# Nanobody replacements at the strand face of a SPOR domain

The site on this SPOR domain-containing protein from Acetobacteraceae poses a mixed chemical problem. Small residues leave part of its strand surface shallow and open, while aromatic rings and positively charged arginines lie close by. A nanobody has to meet both kinds of surface at once.

Target sequence: TLAALPAAAAPPSPVRSTGGVVVQLGALDSESGARSEWDRLARRAPEALQGRTPQVLRFERDGYPTMWRLRTGGFDSRDSASSFCDTIKSRGGACAVIGG

Starting nanobody: QVQLVESGGGSVQAGGSLRLSCAASGQISSVYYYGWFRQAPGKEREGVAALYLRDGTTYYADSVKGRFTVSLDNAKNTVYLQMNSLKPEDTALYYCAAKLNDFNLWYDEDLYSYWGQGTQVTVSA

Predicted complex (target, then binder):
Amino acid sequence: TLAALPAAAAPPSPVRSTGGVVVQLGALDSESGARSEWDRLARRAPEALQGRTPQVLRFERDGYPTMWRLRTGGFDSRDSASSFCDTIKSRGGACAVIGG
Amino acid sequence: QVQLVESGGGSVQAGGSLRLSCAASGQISSVYYYGWFRQAPGKEREGVAALYLRDGTTYYADSVKGRFTVSLDNAKNTVYLQMNSLKPEDTALYYCAAKLNDFNLWYDEDLYSYWGQGTQVTVSA
Repeated sequence: TLAALPAAAAPPSPVRSTGGVVVQLGALDSESGARSEWDRLARRAPEALQGRTPQVLRFERDGYPTMWRLRTGGFDSRDSASSFCDTIKSRGGACAVIGG
Repeated sequence: QVQLVESGGGSVQAGGSLRLSCAASGQISSVYYYGWFRQAPGKEREGVAALYLRDGTTYYADSVKGRFTVSLDNAKNTVYLQMNSLKPEDTALYYCAAKLNDFNLWYDEDLYSYWGQGTQVTVSA
């Protein structure tokens, strides 16, 4: 799923999922680590994660260890994604709005 | 809303130097990292260097360590990339980007919300 976009052919801010707005909750050194982080966040912020699904995406770059991005989508707007991220951060998680 | 404008690109012979500039304006108080990326013809865009604004830590791709230096002039809100000992493989369109989150994955372009238009660097043998 990692499709790095050439600068000349695509917008500078890549969009990777349905609806265009997703959040990134982490970048872990294993797939299982990313899934465990989702489970941890679900225990800390169950109301925020209710009905949402994790997107665990392998991220490779030459010269760097392979990482797994933990993301989730389904946001109506950047504002709703930002509010979600505020909740996650208040519960001890990391969160950044991606795309939109 | 952050605007980034790169300048300083050009042509130079191998072994030469160039200094790229990136003037930042707008809501820049929210920026955690400024990053430099580049894309050569037929290649994926790659991270070159980044500056973490909270403590001044700098990051570099292995291919440019010791040759490139990223810095910030706070008074001018201008990010610089000093490029020394340039090689033909450094030829690329160079981009300045701003990252408004505190994730420590400086080379992941998805984490950068604002981008300049790019400035061309050409290094001839």

No experiment stands behind these structures or binding outcomes; all are computed predictions. Residues are numbered sequentially along each chain, without an antibody numbering scheme.

The starting binder meets the target through CDR3. Its F103 lies across target Q24, L25, G26, A94, C95 and A96, and its N101 also touches A96. Binder L105 rests on target A27 and F59, binder W106 on target Y64, and binder Y107 on target F59, R61 and Y64. The binder's acidic D108, E109 and D110 pair with target arginines. Each mutant is compared with the parent sequence, meaning the best design so far.

## D110E

D110E is predicted to improve binding to the target. In CDR3, the original aspartate forms salt bridges with target R16, R69 and R71 and also lies against R71. Glutamate keeps the bridges to R69 and R71, gives up the other contacts, and comes with a shift in pose. Its extra methylene may let the charge reach these strand arginines from a more comfortable loop position, though the contacts alone do not explain the gain. The replacement is carried forward.

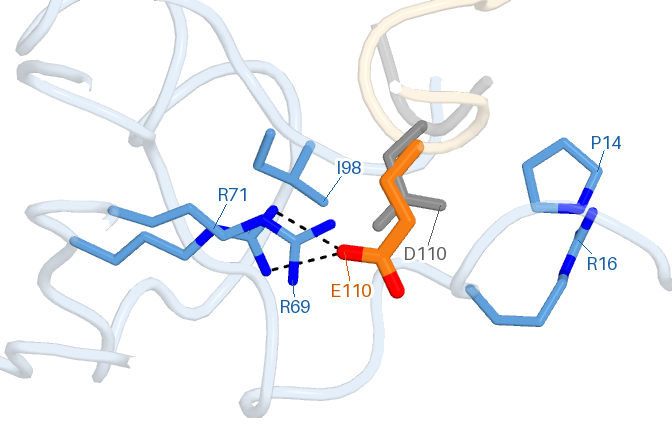
D110E beside target R16, R69 and R71, with the old side chain in gray, the new one in orange and target residues in blue. Each close-up shows one of several predicted models, with close polar atoms joined by dashes; a bond that most other predictions lack is treated as absent in the text.

## D108I

For D108I, predicted affinity worsens sharply. This CDR3 aspartate sits against target F59 and forms a salt bridge with target R69. Isoleucine offers a branched hydrocarbon with no charge, and the mutant cannot be placed reliably on the target. Loss of the charge pair is a plausible cause, but there are no dependable new contacts to inspect. The parent sequence keeps D108.

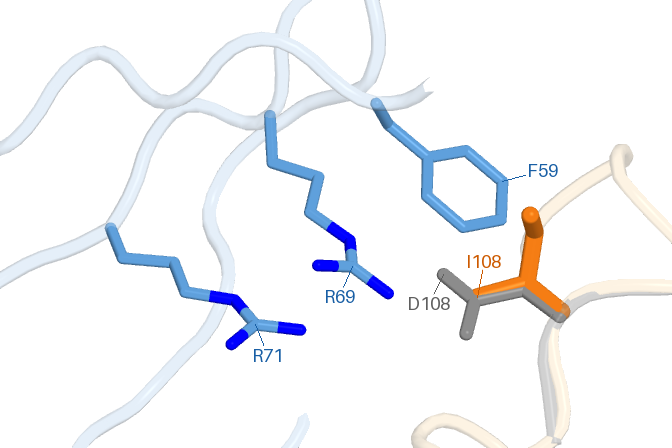
D108I laid onto the earlier design's pose, with target F59, R69 and R71.

## F103Y

With F103Y, the binder is predicted to hold the target far less tightly. The CDR3 phenylalanine covers the shallow patch formed by target Q24 to G26 and A94 to A96. Tyrosine adds only a hydroxyl, yet no trustworthy bound arrangement emerges. The patch may have little tolerance for extra length or polarity at the ring's tip. F103 stays.

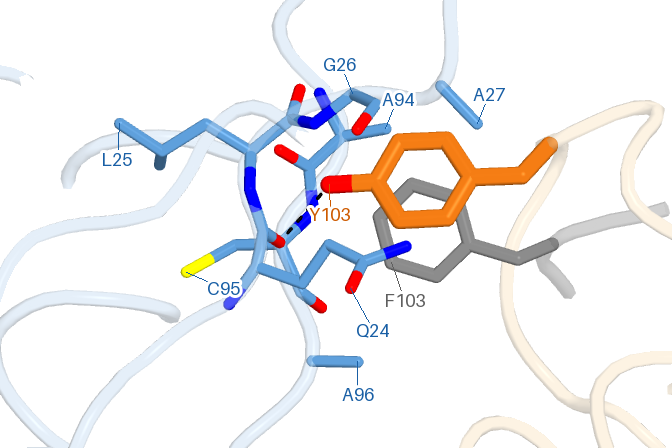
F103Y among target Q24, L25, G26, A94, C95 and A96.

## L111F

The L111F mutant's computed affinity probably sinks below that of the parent sequence. Leucine at this CDR3 position only grazes target Q24 and I98, whereas phenylalanine settles against target A96 and I98. The pose moves and brings in the binder's framework: the G47 backbone hydrogen-bonds to target Y64, A61 touches the same tyrosine, and D62 makes a backbone-to-backbone hydrogen bond with target G63.

Meanwhile, binder N101 loses target A96, and binder F103 loses target L25 and C95. The larger ring seems to gain its contacts by disturbing more valuable ones nearby. The replacement is dropped.

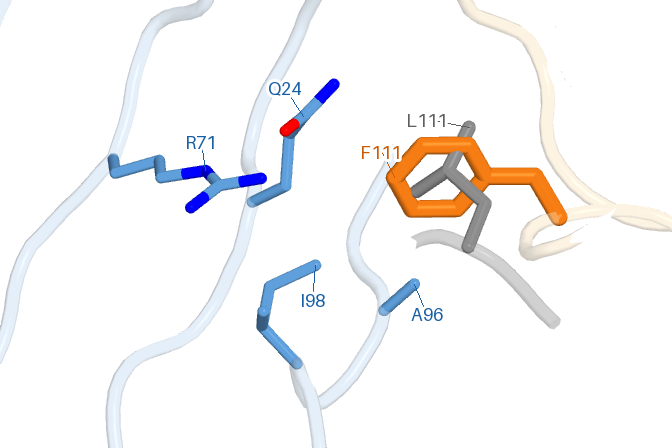
L111F with target Q24, R71, A96 and I98.

## Y52N

Y52N appears to have little effect on predicted binding. This CDR2 position makes no lasting contact with the target as either tyrosine or asparagine. The pose shifts and binder E109 loses its salt bridge to target R61, which suggests that this bridge contributes little. The parent sequence retains Y52.

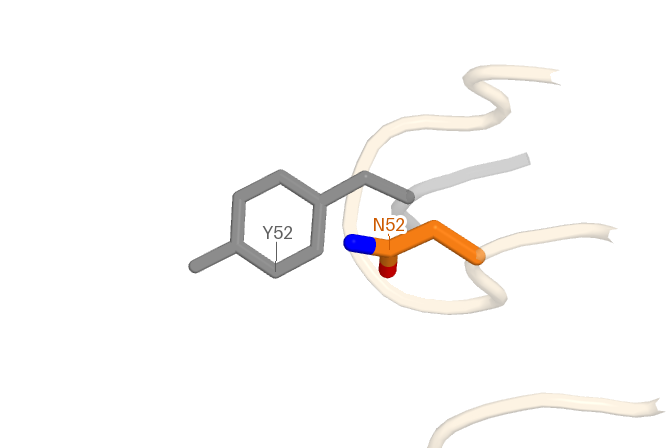
Y52N, with no target residue close enough to be drawn.

## E109D

For E109D, predicted affinity is about maintained. The CDR3 glutamate forms a salt bridge with target R61, but the shorter aspartate scarcely reaches that residue. As with Y52N, the bridge goes at no clear cost, perhaps because water competes well for a charge pair on a target loop. The parent sequence keeps E109.

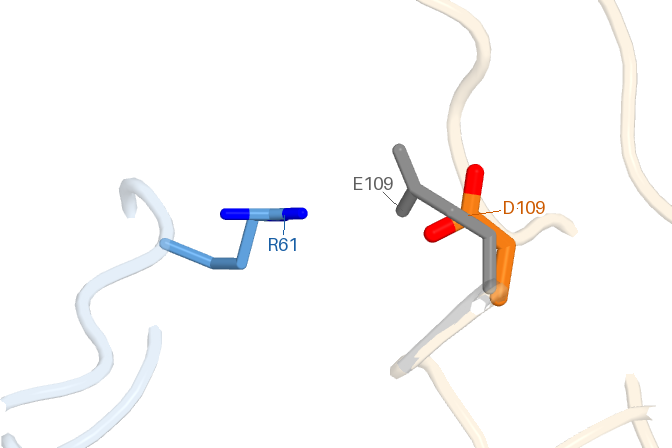
E109D next to target R61.

## Y107F

With Y107F, the binder is expected to bind about as tightly as before. Tyrosine at this CDR3 position rests on target F59, R61 and Y64, while phenylalanine, lacking the hydroxyl, only brushes F59 and R61. In the altered pose, binder F103 reaches target A27, and the backbones of binder N104 and L105 hydrogen-bond to target Y64. These gains may offset the looser ring packing. The replacement is not adopted.

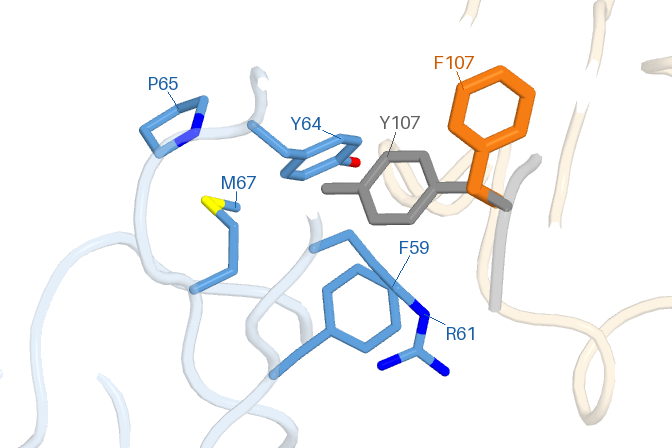
Y107F with target F59, R61, Y64, P65 and M67.

## L105I

The L105I mutant's computed affinity probably stays level with that of the parent sequence. Both isomers lie against target A27, F59 and M67 from this CDR3 position. The pose adjusts, adding a contact between binder F103 and target A27, along with hydrogen bonds from the binder's G47 backbone to target Y64 and from binder Y107 to the backbone of target P65. These additions bring no clear net benefit, and the parent sequence is unchanged.

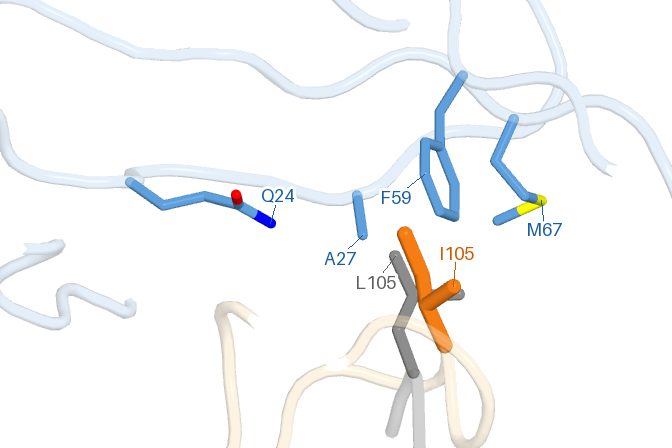
L105I with target Q24, A27, F59 and M67.

## L105Q

L105Q is predicted to improve binding greatly. Where leucine presses against target A27, F59 and M67, glutamine makes only glancing contact with A27 and M67, so the contacts do not explain the gain. One possibility is that a flexible, polar side chain suits this part of CDR3 better than either branched hydrocarbon, because it can stay hydrated without crowding its neighbours. Q105 joins E110 in the parent sequence.

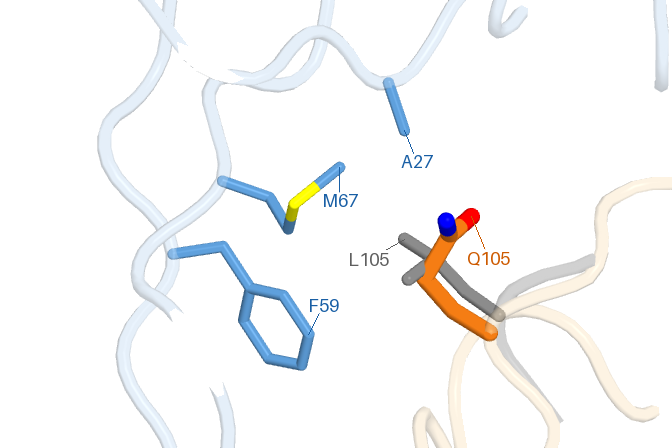
L105Q with target A27, F59 and M67.

## L100D

For L100D, predicted affinity improves. Neither leucine nor aspartate at this CDR3 position keeps a steady contact with the target, although the pose changes. Any explanation is therefore indirect: aspartate might favor a useful loop shape, or its negative charge might complement the arginine-rich site from a distance. The parent sequence now carries D100, Q105 and E110.

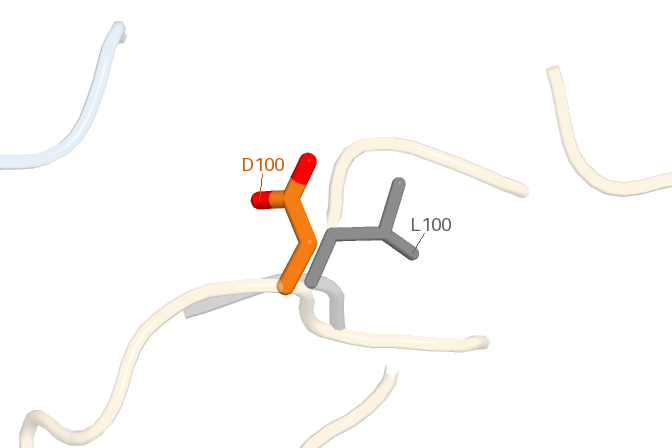
L100D, with no target residue near enough to appear.

## D108K

With D108K, the binder is predicted to bind far less tightly. The replacement removes the aspartate that touches target F59 and pairs with target R69, and puts a positive charge in its place. The mutant has no dependable pose. Repulsion from R69 could add to the cost of losing the salt bridge, though the isoleucine result suggests that repulsion is not needed for a large loss. D108 stays.

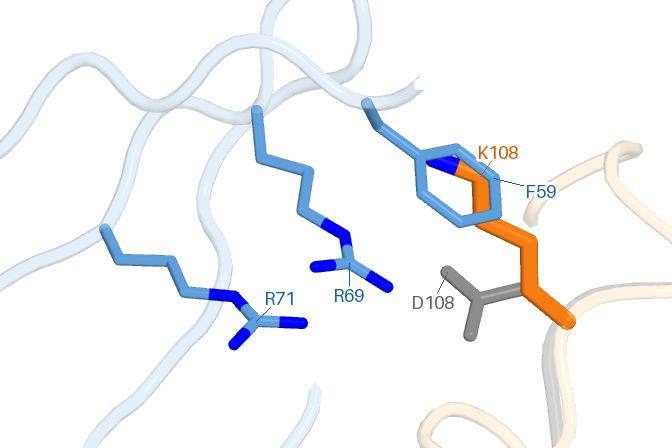
D108K laid onto the earlier design's pose, with target F59, R69 and R71.

## D108F

The D108F mutant's computed affinity probably falls far below that of the parent sequence. Phenylalanine keeps the contact with target F59 and also lies against target A27, M67 and R69, but it cannot form aspartate's salt bridge. The pose shifts, and binder Y107 comes away from target R61. Broader packing seems a poor substitute for the charge pair, and the replacement is discarded.

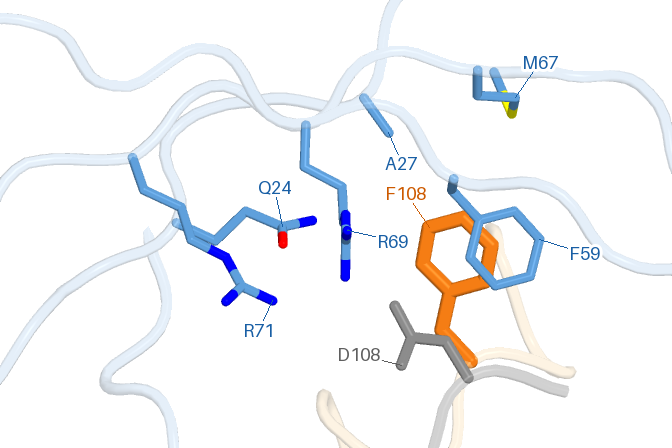
D108F with target A27, F59, M67 and R69 among the surrounding residues.

## D108R

D108R is predicted to impair binding severely. A long, positive side chain takes the place of the short acid beside target F59 and R69, and the bound arrangement becomes uncertain. Aliphatic, aromatic and basic replacements all fare badly here, which points to their shared loss of the carboxylate. All are also larger than aspartate, so size may contribute. The parent sequence keeps D108.

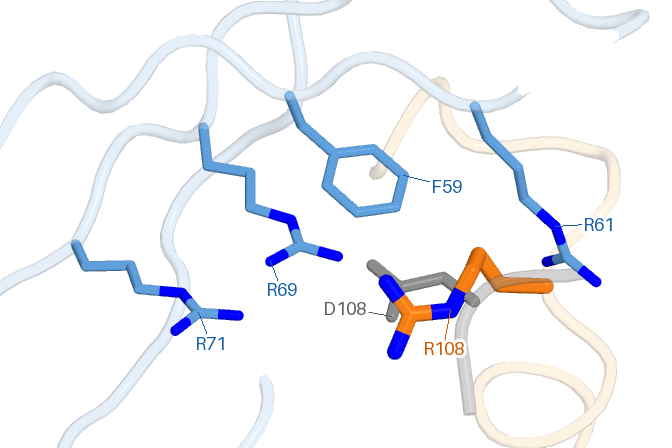
D108R with target F59, R61, R69 and R71.

## F103Y in the current parent sequence

For F103Y, now made alongside D100 and Q105, predicted affinity again worsens sharply. This time the mutant has a pose to examine. Tyrosine hydrogen-bonds to the backbones of target Q24, G26 and C95 and still lies on Q24, G26, A94 and A96, but it loses phenylalanine's packing against L25 and C95. The new bonds may not repay the cost of taking the hydroxyl out of water and reseating the ring. F103 is retained.

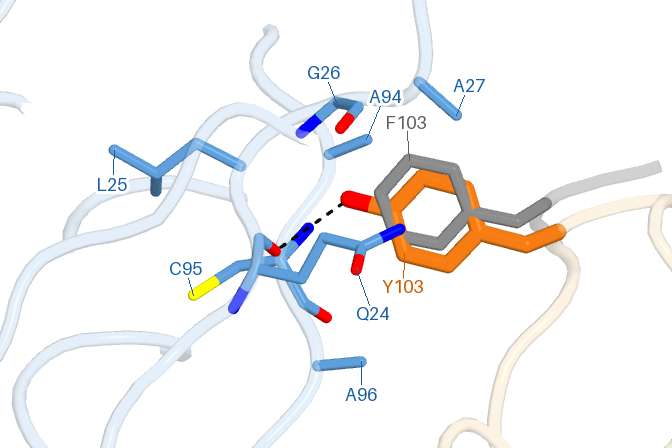
F103Y with target Q24 to A27 and A94 to A96.

## E110D

With E110D, the binder is expected to bind about as tightly as the parent sequence. The restored aspartate forms salt bridges with target R69 and R71, just as glutamate does. The earlier advantage of the longer acid therefore seems to depend on the rest of the loop, and it is no longer evident with D100 and Q105 present. With no clear gain from reverting, E110 remains.

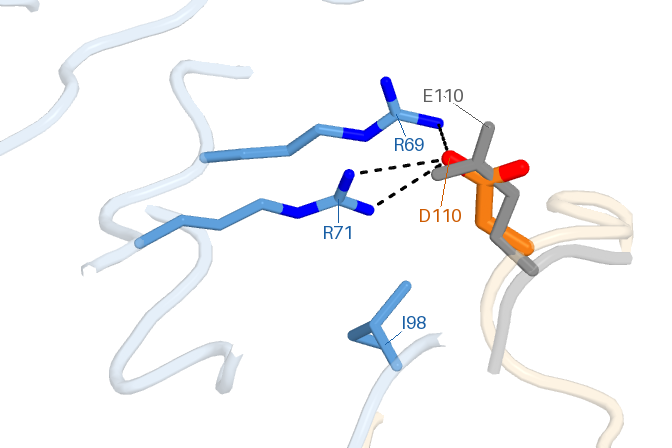
E110D with target R69, R71 and I98.

## Y107P

The Y107P mutant's computed affinity probably drops below that of the parent sequence. Like tyrosine, proline touches target F59, R61 and Y64. As the pose shifts, the backbone of binder N104 hydrogen-bonds to target Y64, and binder Q105 settles against target A27 and Y64. These contacts do not account for the loss. Proline may constrain the CDR3 backbone unfavorably or cover the surface less fully than an aromatic ring. Y107 stays.

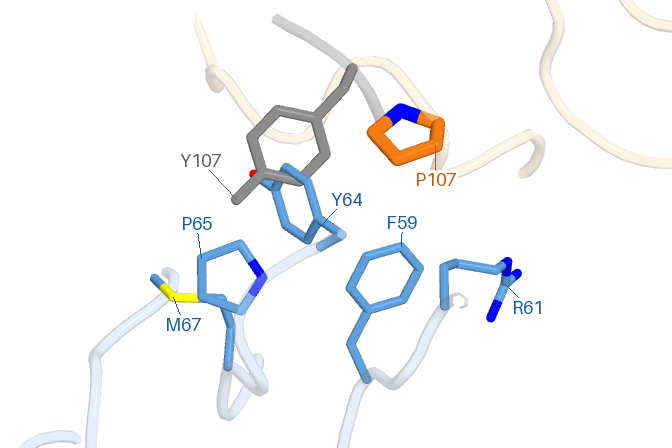
Y107P with target F59, R61, Y64, P65 and M67.

## L100D, L105Q and D110E together

The best design overall combines L100D, L105Q and D110E. It is predicted to bind far better than the starting nanobody, and its interface is modelled with confidence.

Final sequence: QVQLVESGGGSVQAGGSLRLSCAASGQISSVYYYGWFRQAPGKEREGVAALYLRDGTTYYADSVKGRFTVSLDNAKNTVYLQMNSLKPEDTALYYCAAKDNDFNQWYDEELYSYWGQGTQVTVSA

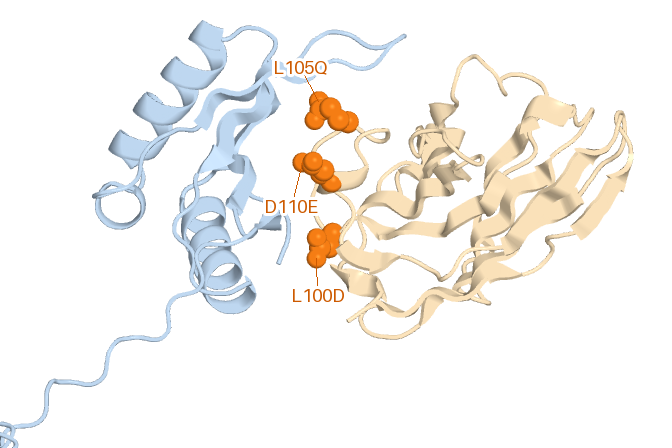
The whole final complex, with the target in pale blue, the binder in pale orange and the side chains that differ from the start as orange spheres.

## What this target wants from a binder

The predictions favor a CDR3 that sets a nonpolar ring on the shallow strand patch and acids against the strand arginines. Binder F103 supplies the ring, covering target Q24 to G26 and A94 to A96, with binder N101 beside it on A96. Binder D108 supplies a short acid against target F59 and R69. Binder position 110 pairs with target R69 and R71, and either aspartate or glutamate serves in the final loop.

Binder W106 and Y107 cover the neighbouring surface around target Y64, and phenylalanine is tolerated at 107 in the background tested. The predictions also prefer glutamine to leucine at binder position 105 and aspartate to leucine at 100, although neither preference traces to a new direct contact. The salt bridge from binder E109 to target R61 appears dispensable.

The replacements to avoid in the binder, on this evidence, are tyrosine at 103, hydrophobic or positive residues at 108, proline at 107 and phenylalanine at 111. Several of these add contacts while lowering predicted affinity, so the predictions favor preserving the fit of F103 and the charge pairing of D108 over simply touching more of the target.